Designing a nanobody against 7,8-dihydroneopterin aldolase

The target is 7,8-dihydroneopterin aldolase, a folate biosynthesis enzyme, here from Bacteroidota.

Target sequence: MGLIEVNGIRVYAYHGCLDEEARIGGHFVVDVCVDGDFSAAEHSDELGSTVDYGRVTAIVREQMAVRSKLIEHAAFRVHAALRDAWGPGLHWRVRLTKLRPPIQGDVDQAVYTIEG

Starting nanobody: EVQLVESGGGVVQPGGSLRLSCAASGSTFAPDLAAWYRQAPGKQRELVALINPEDRSYSADSVKGRFTISRVNAKDTVYLQMNSLRPEDTALYYCYMFFMYGTDFDYYWGQGTLVTVSS

A model of the two together, with the target as the first chain:
């Protein structure tokens, strides 16, 4: 069993319930972990036997480009899209961090993690 | 260490124009987000204008159509063009910049530049 991590995917996006969030946007960081049996990739050195981080990144960026009101929903869509792309047999964790825009002049963050 | 230096403030008559500028020294990167805030005596600091990493801009309703934020690509300088100035625009104007470094971030405030609009 192995673990692949694709961390630090930076996305500027417009998620949020507030009108100003939809207009200004915010900085998001997406971290993805996937657990599975990668023994075929370990022995064969073939790209088709593993999870391509470039493809993971592309899926994340595509889903984050569609606005959600809730970060929970955005994270759900990212997680669902990753599961659909590789099918059953892998376990995915998606951690979505939202940095608040500087409307108050200070930065804060909200984090949501989904597994399955 | 990053320092923000504002310039362009001064005294101007109602209806006049000023252009504020803010330069970041000590940074090797352009800011990911930049904004102008203002604070009038006895009031809370308020967001005036913002430009995001996609060069989309926002202006507060109180200055919409009169103030425009801009920047030159790949430069550490941000501008606020202030047209049709009114006495209620009198305030100390602050530059704000936000920088992302991988998963870390920093943000900085300028010292402020005073704008006075009076007859």
């Amino acid at each position: 069993m192995g673990l692949i991590e694709v961390n630090g995917i930076r996305v500027y996006a417009y998620h949020g319930c507030l009108d100003e969030e939809a207009r200004i946007g915010g900085h998001f960081v997406v971290d993805v972990c996937v657990d599975g049996d990668f023994s075929a990739a370990e022995h064969s050195d073939e790209l088709g036997s593993t999870v391509d981080y470039g493809r993971v990144t592309a899926i994340v960026r595509e889903q984050m480009a569609v606005r959600s009101k809730l970060i929970e929903h955005a994270a759900f869509r990212v997680h669902a899209a990753l599961r659909d792309a590789w099918g059953p047999g892998l376990h995915w964790r998606v951690r979505l961090t939202k940095l608040r825009p500087p409307i108050q002049g200070d930065v804060d963050q909200a984090v949501y993690t989904i597994e399955g | 260490e990053v320092q923000l230096v504002e310039s362009g403030g001064g005294v101007v008559q109602p209806g006049g124009s000023l252009r504020l500028s803010c330069a970041a020294s000590g940074s090797t990167f352009a800011p990911d987000l930049a904004a102008w805030y203002r604070q009038a005596p006895g009031k809370q600091r308020e967001l005036v204008a913002l430009i995001n990493p996609e060069d989309r801009s926002y202006s507060a309703d109180s200055v919409k159509g009169r103030f425009t934020i801009s920047r030159v690509n790949a430069k550490d300088t941000v501008y606020l063009q202030m047209n049709s100035l009114r006495p209620e625009d009198t305030a100390l104007y602050y530059c704000y910049m936000f920088f992302m470094y991988g998963t870390d971030f920093d943000y900085y405030w300028g010292q402020g530049t005073l704008v006075t609009v009076s007859s």

Numbering runs sequentially along each chain, without an antibody scheme. The target's site spans strand residues R10, Y12, H27 and L99, a helix bearing R23 and I24, and nearby loops. All structures and outcomes here are computed, and none has been checked by experiment. Each round mutates the template, the best nanobody so far.

1. What follows from D to S at position 32, P to F at 53 and Y to D at 107? The old residues touch target H27, Y12 and V107, respectively. Prediction: the variant is a better predicted binder and becomes the template. S32 hydrogen-bonds to target H27, F53 lies against Y12, and D107 forms a salt bridge with R100. Pairing opposite charges plausibly helps, though no mutation is tested alone.

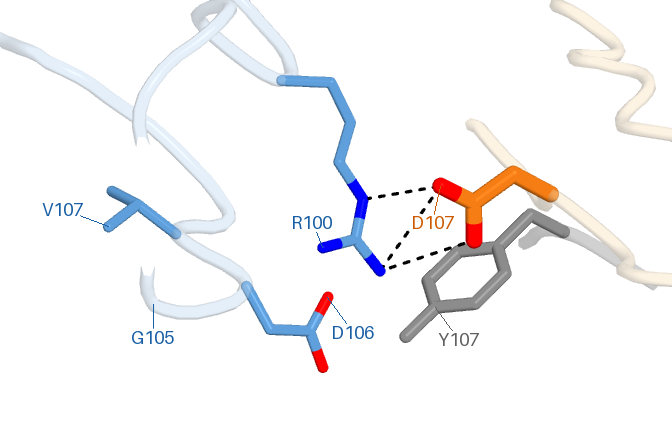
Y to D at 107 near target R100 and V107, with the old side chain gray, the new orange and target residues blue. Here and below, any dashes link polar atoms that lie close in one sampled model; the description keeps to bonds found in a majority of the models.

2. How about R to H at 56, Y to R at 58 and F to D at 105? Binder R56 hydrogen-bonds to the backbone of target R23, Y58 rests on D19, E20 and I24, and F105 on L99 and R100. Prediction: binding is expected to weaken sharply, and no reliable pose emerges. Trading two aromatic rings for charges may cost too much packing.

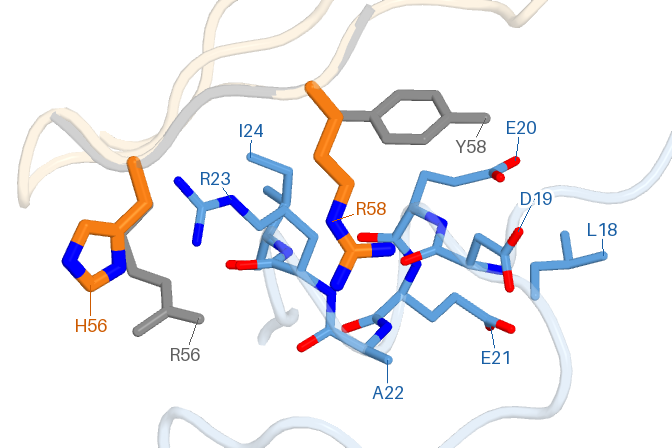
Mutations R to H at 56 and Y to R at 58, overlaid on the template pose near target E20, R23 and I24.

3. Suppose we make I to V at 51, R to W at 56 and Y to E at 58? Binder I51 grazes target I24, while R56 and Y58 lie along the same helix. Prediction: the calculation strongly disfavors this set and leaves its placement uncertain. E58 would bring negative charge toward target D19 and E20, a possible repulsion.

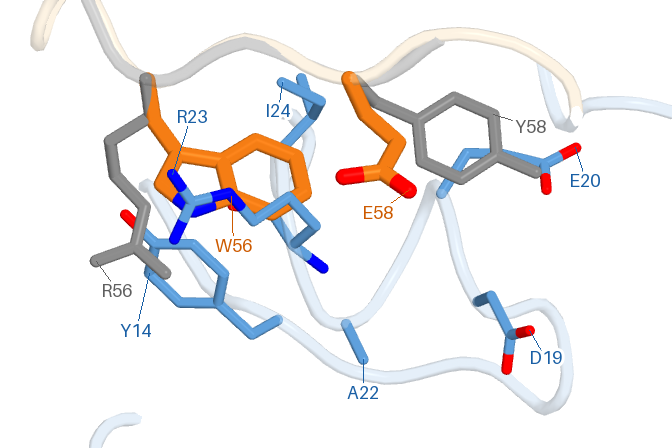
Mutations R to W at 56 and Y to E at 58, overlaid on the template pose near target D19, E20 and R23.

4. What of N to Y at 52, S to E at 57 and M to S at 100? Binder N52 hydrogen-bonds to target Y12 and the I24 backbone, the backbone of S57 bonds to R23, and M100 touches R10, H27 and L99. Prediction: this is a much poorer predicted binder, without a dependable pose. Tyrosine may crowd the space asparagine fits, and serine lacks methionine's reach.

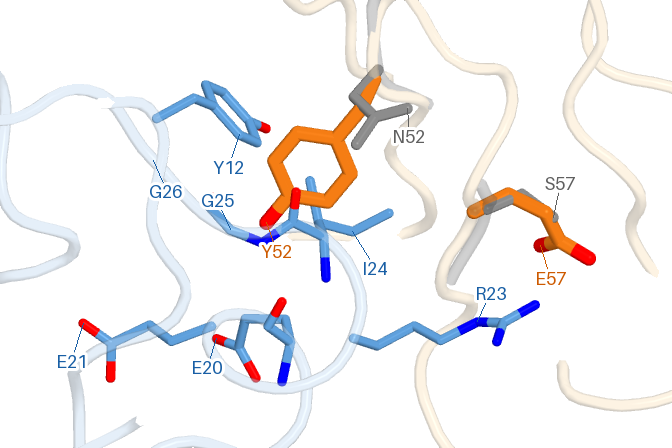
Mutations N to Y at 52 and S to E at 57, overlaid on the template pose near target Y12, R23 and I24.

5. Where do Y to R at 58, G to S at 102 and T to A at 103 lead? Binder Y58 covers the target helix, the G102 backbone hydrogen-bonds to target R10, and T103 touches G8 and R10. Prediction: the mutations are expected to hurt badly, and the docking is unresolved. Losing the ring at 58 or disturbing the CDR3 loop could be responsible.

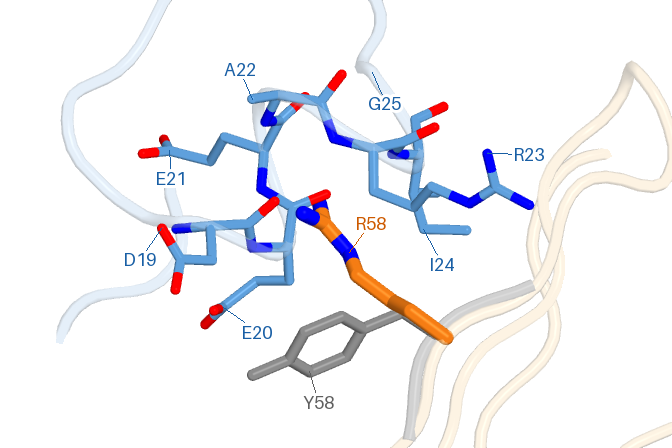
Y to R at 58, overlaid on the template pose near target D19, E20 and I24.

6. What happens with L to D at 33, L to I at 50 and F to W at 53? Binder L33 only brushes target Y12 and I24, L50 contacts E20 and I24, and F53 contacts Y12. Prediction: the calculation favors this variant, our new template. D33 hydrogen-bonds to target H27 as S32 lets go, I50 keeps I24, and W53 spans Y12 and H27. Giving an underused position a polar partner may contribute.

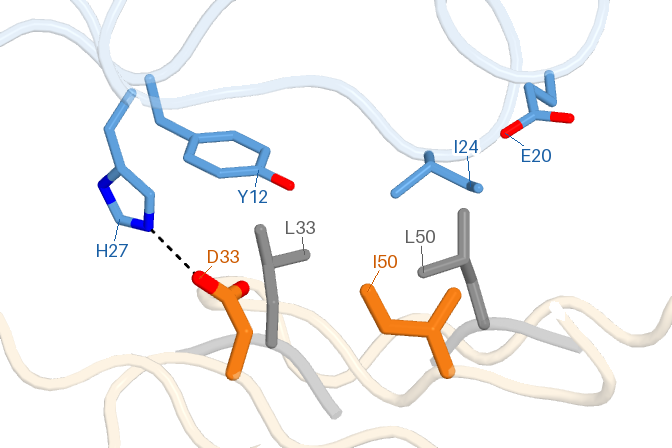
L to I at 50 and L to D at 33, with target Y12, E20, I24 and H27.

7. And S to D at 32, W to F at 53 and S to A at 57? Binder S32 now hardly reaches target H27, W53 lies on Y12 and H27, and S57 has no lasting contact. Prediction: the set is predicted to strengthen binding and is carried forward. F53 retains both partners, so the smaller ring seems sufficient. D32 and A57 add no contacts, leaving the gain unexplained.

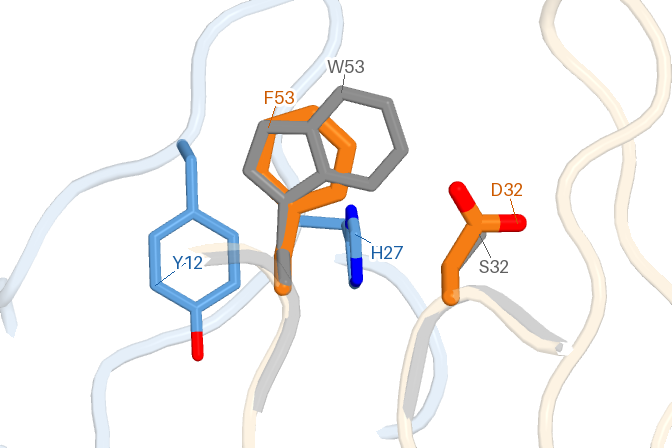
W to F at 53 and S to D at 32, with target Y12 and H27.

8. How do I to L at 50, Y to R at 58 and F to L at 105 fare? Binder I50 touches target I24, Y58 touches R23 and I24, and F105 touches L99, R100 and D108. Prediction: binding is expected to suffer greatly, with no trustworthy pose. Earlier templates accommodate L50, so suspicion falls on the two lost rings.

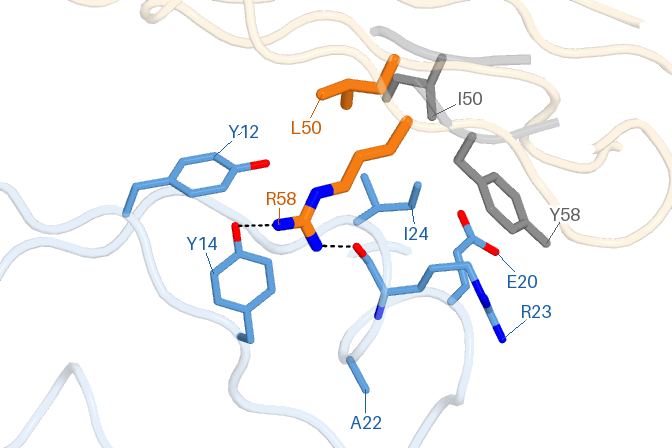
Y to R at 58 and I to L at 50, with target E20, R23 and I24.

9. What about N to L at 52, Y to L at 58 and F to Y at 98? Binder N52 bonds to target Y12 and I24, Y58 rests on the helix, and F98 meets H27. Prediction: the variant is heavily disfavored by the calculation and cannot be placed reliably. Leucine resembles asparagine in size but cannot make its side-chain hydrogen bonds, one possible cause.

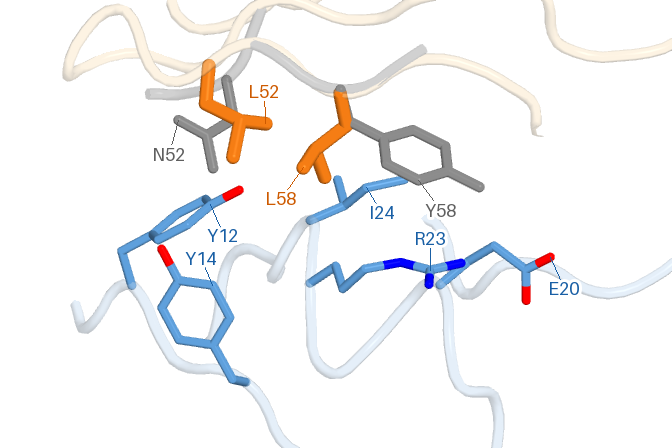
Mutations Y to L at 58 and N to L at 52, overlaid on the template pose near target Y12, R23 and I24.

10. Take M to E at 100, F to L at 105 and D to L at 107: what results? Binder M100 and F105 share target L99, and D107 pairs with target R100. Prediction: a far poorer predicted binder results, its pose uncertain. Placing a charge beside L99 while removing the salt bridge probably mismatches both surfaces.

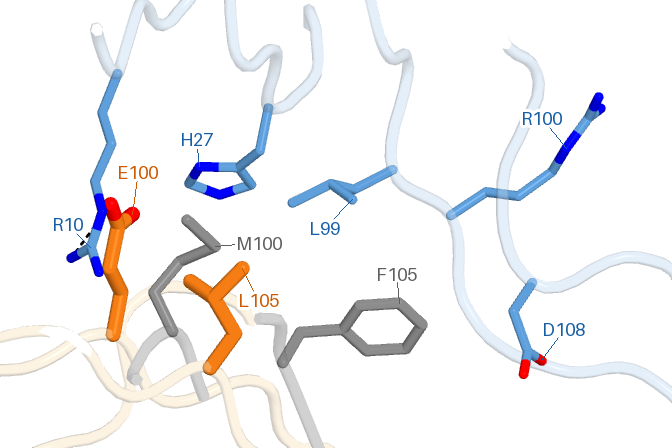
M to E at 100 and F to L at 105, with target R10, H27, L99 and R100.

11. What comes of D to T at 33, G to Q at 102 and D to E at 107? The old residues make polar contacts with target H27, R10 and R100, respectively. Prediction: these mutations are expected to hurt considerably. Q102 keeps the backbone bond and E107 the salt bridge, but T33 loses target H27. Binder N52, F53 and E54 also lose packing around Y12 and H27, which may explain the drop.

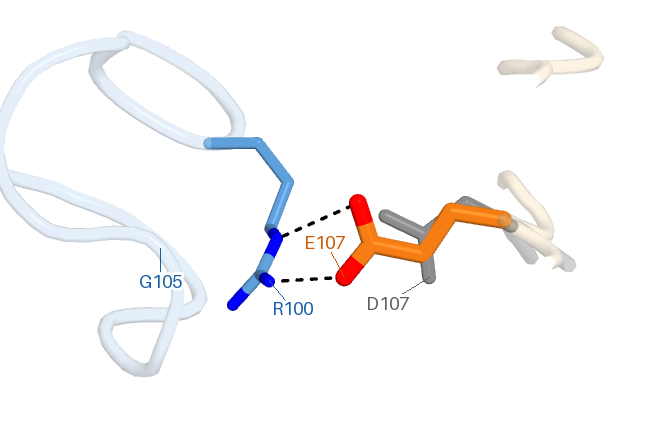
D to E at 107, with target R100 and G105.

12. How does D to T at 33 fare with E to T at 54 and F to Y at 105? Binder D33 bonds to target H27, E54 touches Y12 and bonds to Y14, and F105 lies on L99, R100 and D108. Prediction: the combination is predicted to weaken binding. The pose shifts, and Y105 adds hydrogen bonds to target D108 and Q109. T33 loses H27 and T54 has no stable contact, losses that apparently outweigh the gains.

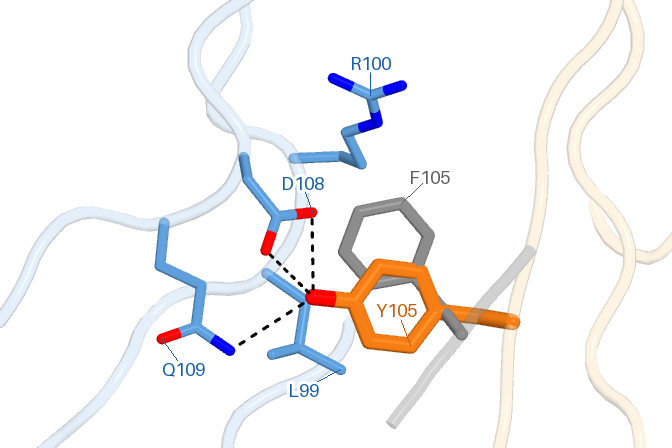
F to Y at 105, with target L99, R100, D108 and Q109.

13. What if we make D to H at 33, N to W at 52 and F to W at 98? Binder D33 and F98 both meet target H27, and N52 bridges Y12 and I24. Prediction: the calculation strongly disfavors the variant and settles on no convincing pose. Three larger side chains may overfill this region.

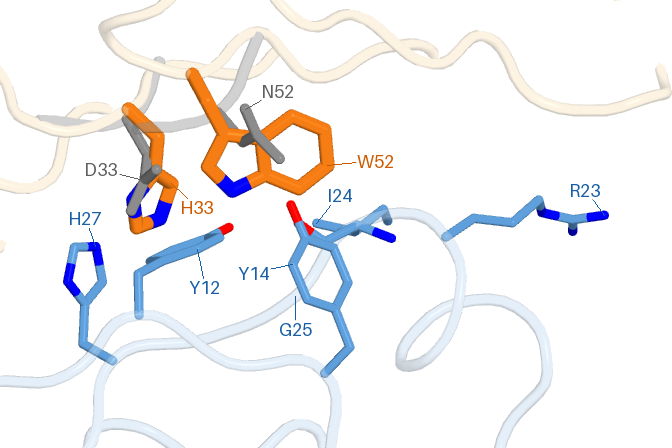
Mutations N to W at 52 and D to H at 33, overlaid on the template pose near target Y12, I24 and H27.

14. What follows from F to N at 53, G to R at 102 and F to L at 105? Binder F53 covers target Y12 and H27, G102 bonds to R10, and F105 sits against L99, R100 and D108. Prediction: binding is expected to weaken greatly, with no reliable placement. Two aromatic surfaces disappear, and R102 could repel target R10.

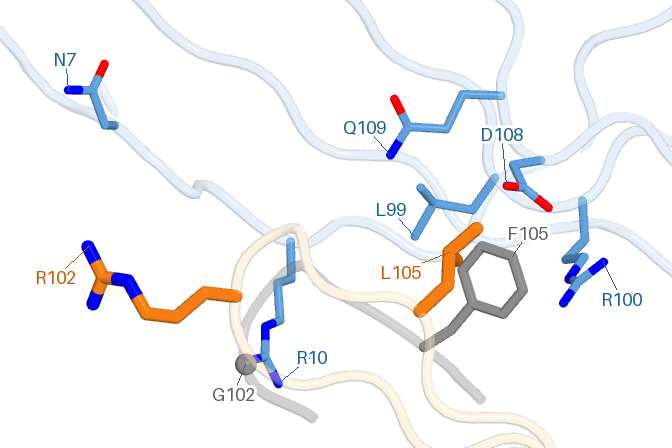
F to L at 105 and G to R at 102, with target R10, L99 and R100.

15. How about R to N at 56, T to M at 103 and D to G at 107? Binder R56 skims target Y14, T103 fits against G8, R10 and V29, and D107 pairs with R100. Prediction: this is a much poorer predicted binder. The pose moves, N56 grazes target I24, M103 keeps only G8, and G107 has no steady partner. The lost salt bridge and reduced packing are likely contributors.

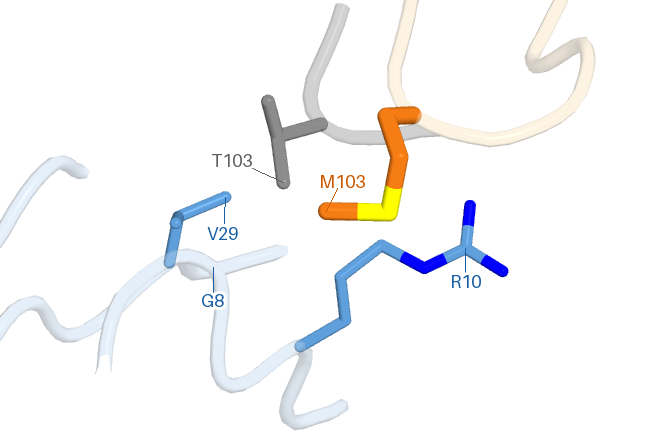
T to M at 103, with target G8, R10 and V29.

16. What happens with R to M at 56, Y to F at 58 and F to L at 105? Binder R56 lightly meets target Y14, Y58 rests on R23 and I24, and F105 on L99, R100 and D108. Prediction: the set is expected to hurt severely, and its pose is unresolved. Position 58 stays aromatic, so its missing hydroxyl or either other mutation could be responsible.

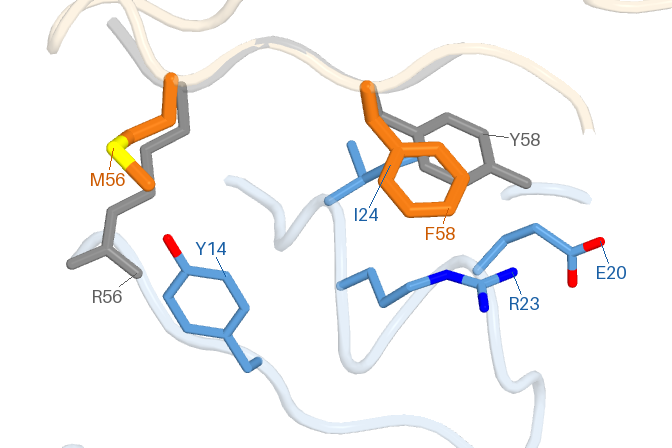
Mutations Y to F at 58 and R to M at 56, overlaid on the template pose near target Y14, R23 and I24.

The best design overall is the template from round 7. It differs from the start by L to D at 33, L to I at 50, P to F at 53, S to A at 57 and Y to D at 107. It is a far better predicted binder, although its modelled interface is only moderately confident.

Final nanobody: EVQLVESGGGVVQPGGSLRLSCAASGSTFAPDDAAWYRQAPGKQRELVAIINFEDRAYSADSVKGRFTISRVNAKDTVYLQMNSLRPEDTALYYCYMFFMYGTDFDDYWGQGTLVTVSS

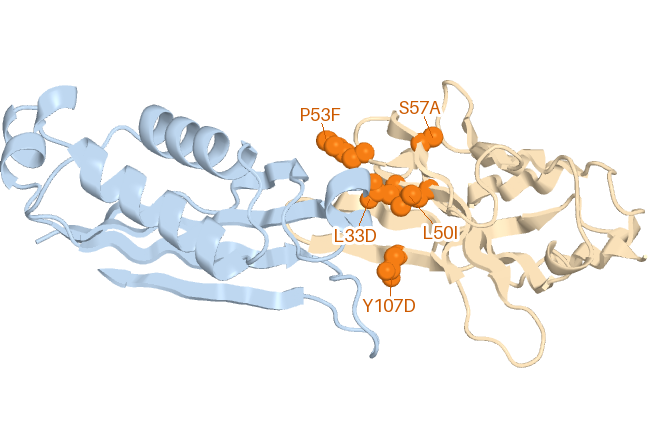
The final complex, with the target pale blue, the binder pale orange and side chains that differ from the start as orange spheres.

What does this target want? The predictions favor aromatic binder residues at 53, 58, 98 and 105, lying over target Y12, H27, the R23 and I24 helix, and L99. Nonpolar I50 and M100 add packing against target I24 and L99. Among polar contacts, they favor binder D33 facing target H27, N52 bridging Y12 and the I24 backbone, E54 reaching Y14, and D107 paired with R100. Small binder residues G102 and T103 suit the strand around target R10.

The predictions disfavor sets that replace Y58 or F105, put bulky or nonpolar residues at 52, shorten or charge M100, or remove the acid at 33 or 107. Because mutations always come in groups, each single-position preference remains an inference.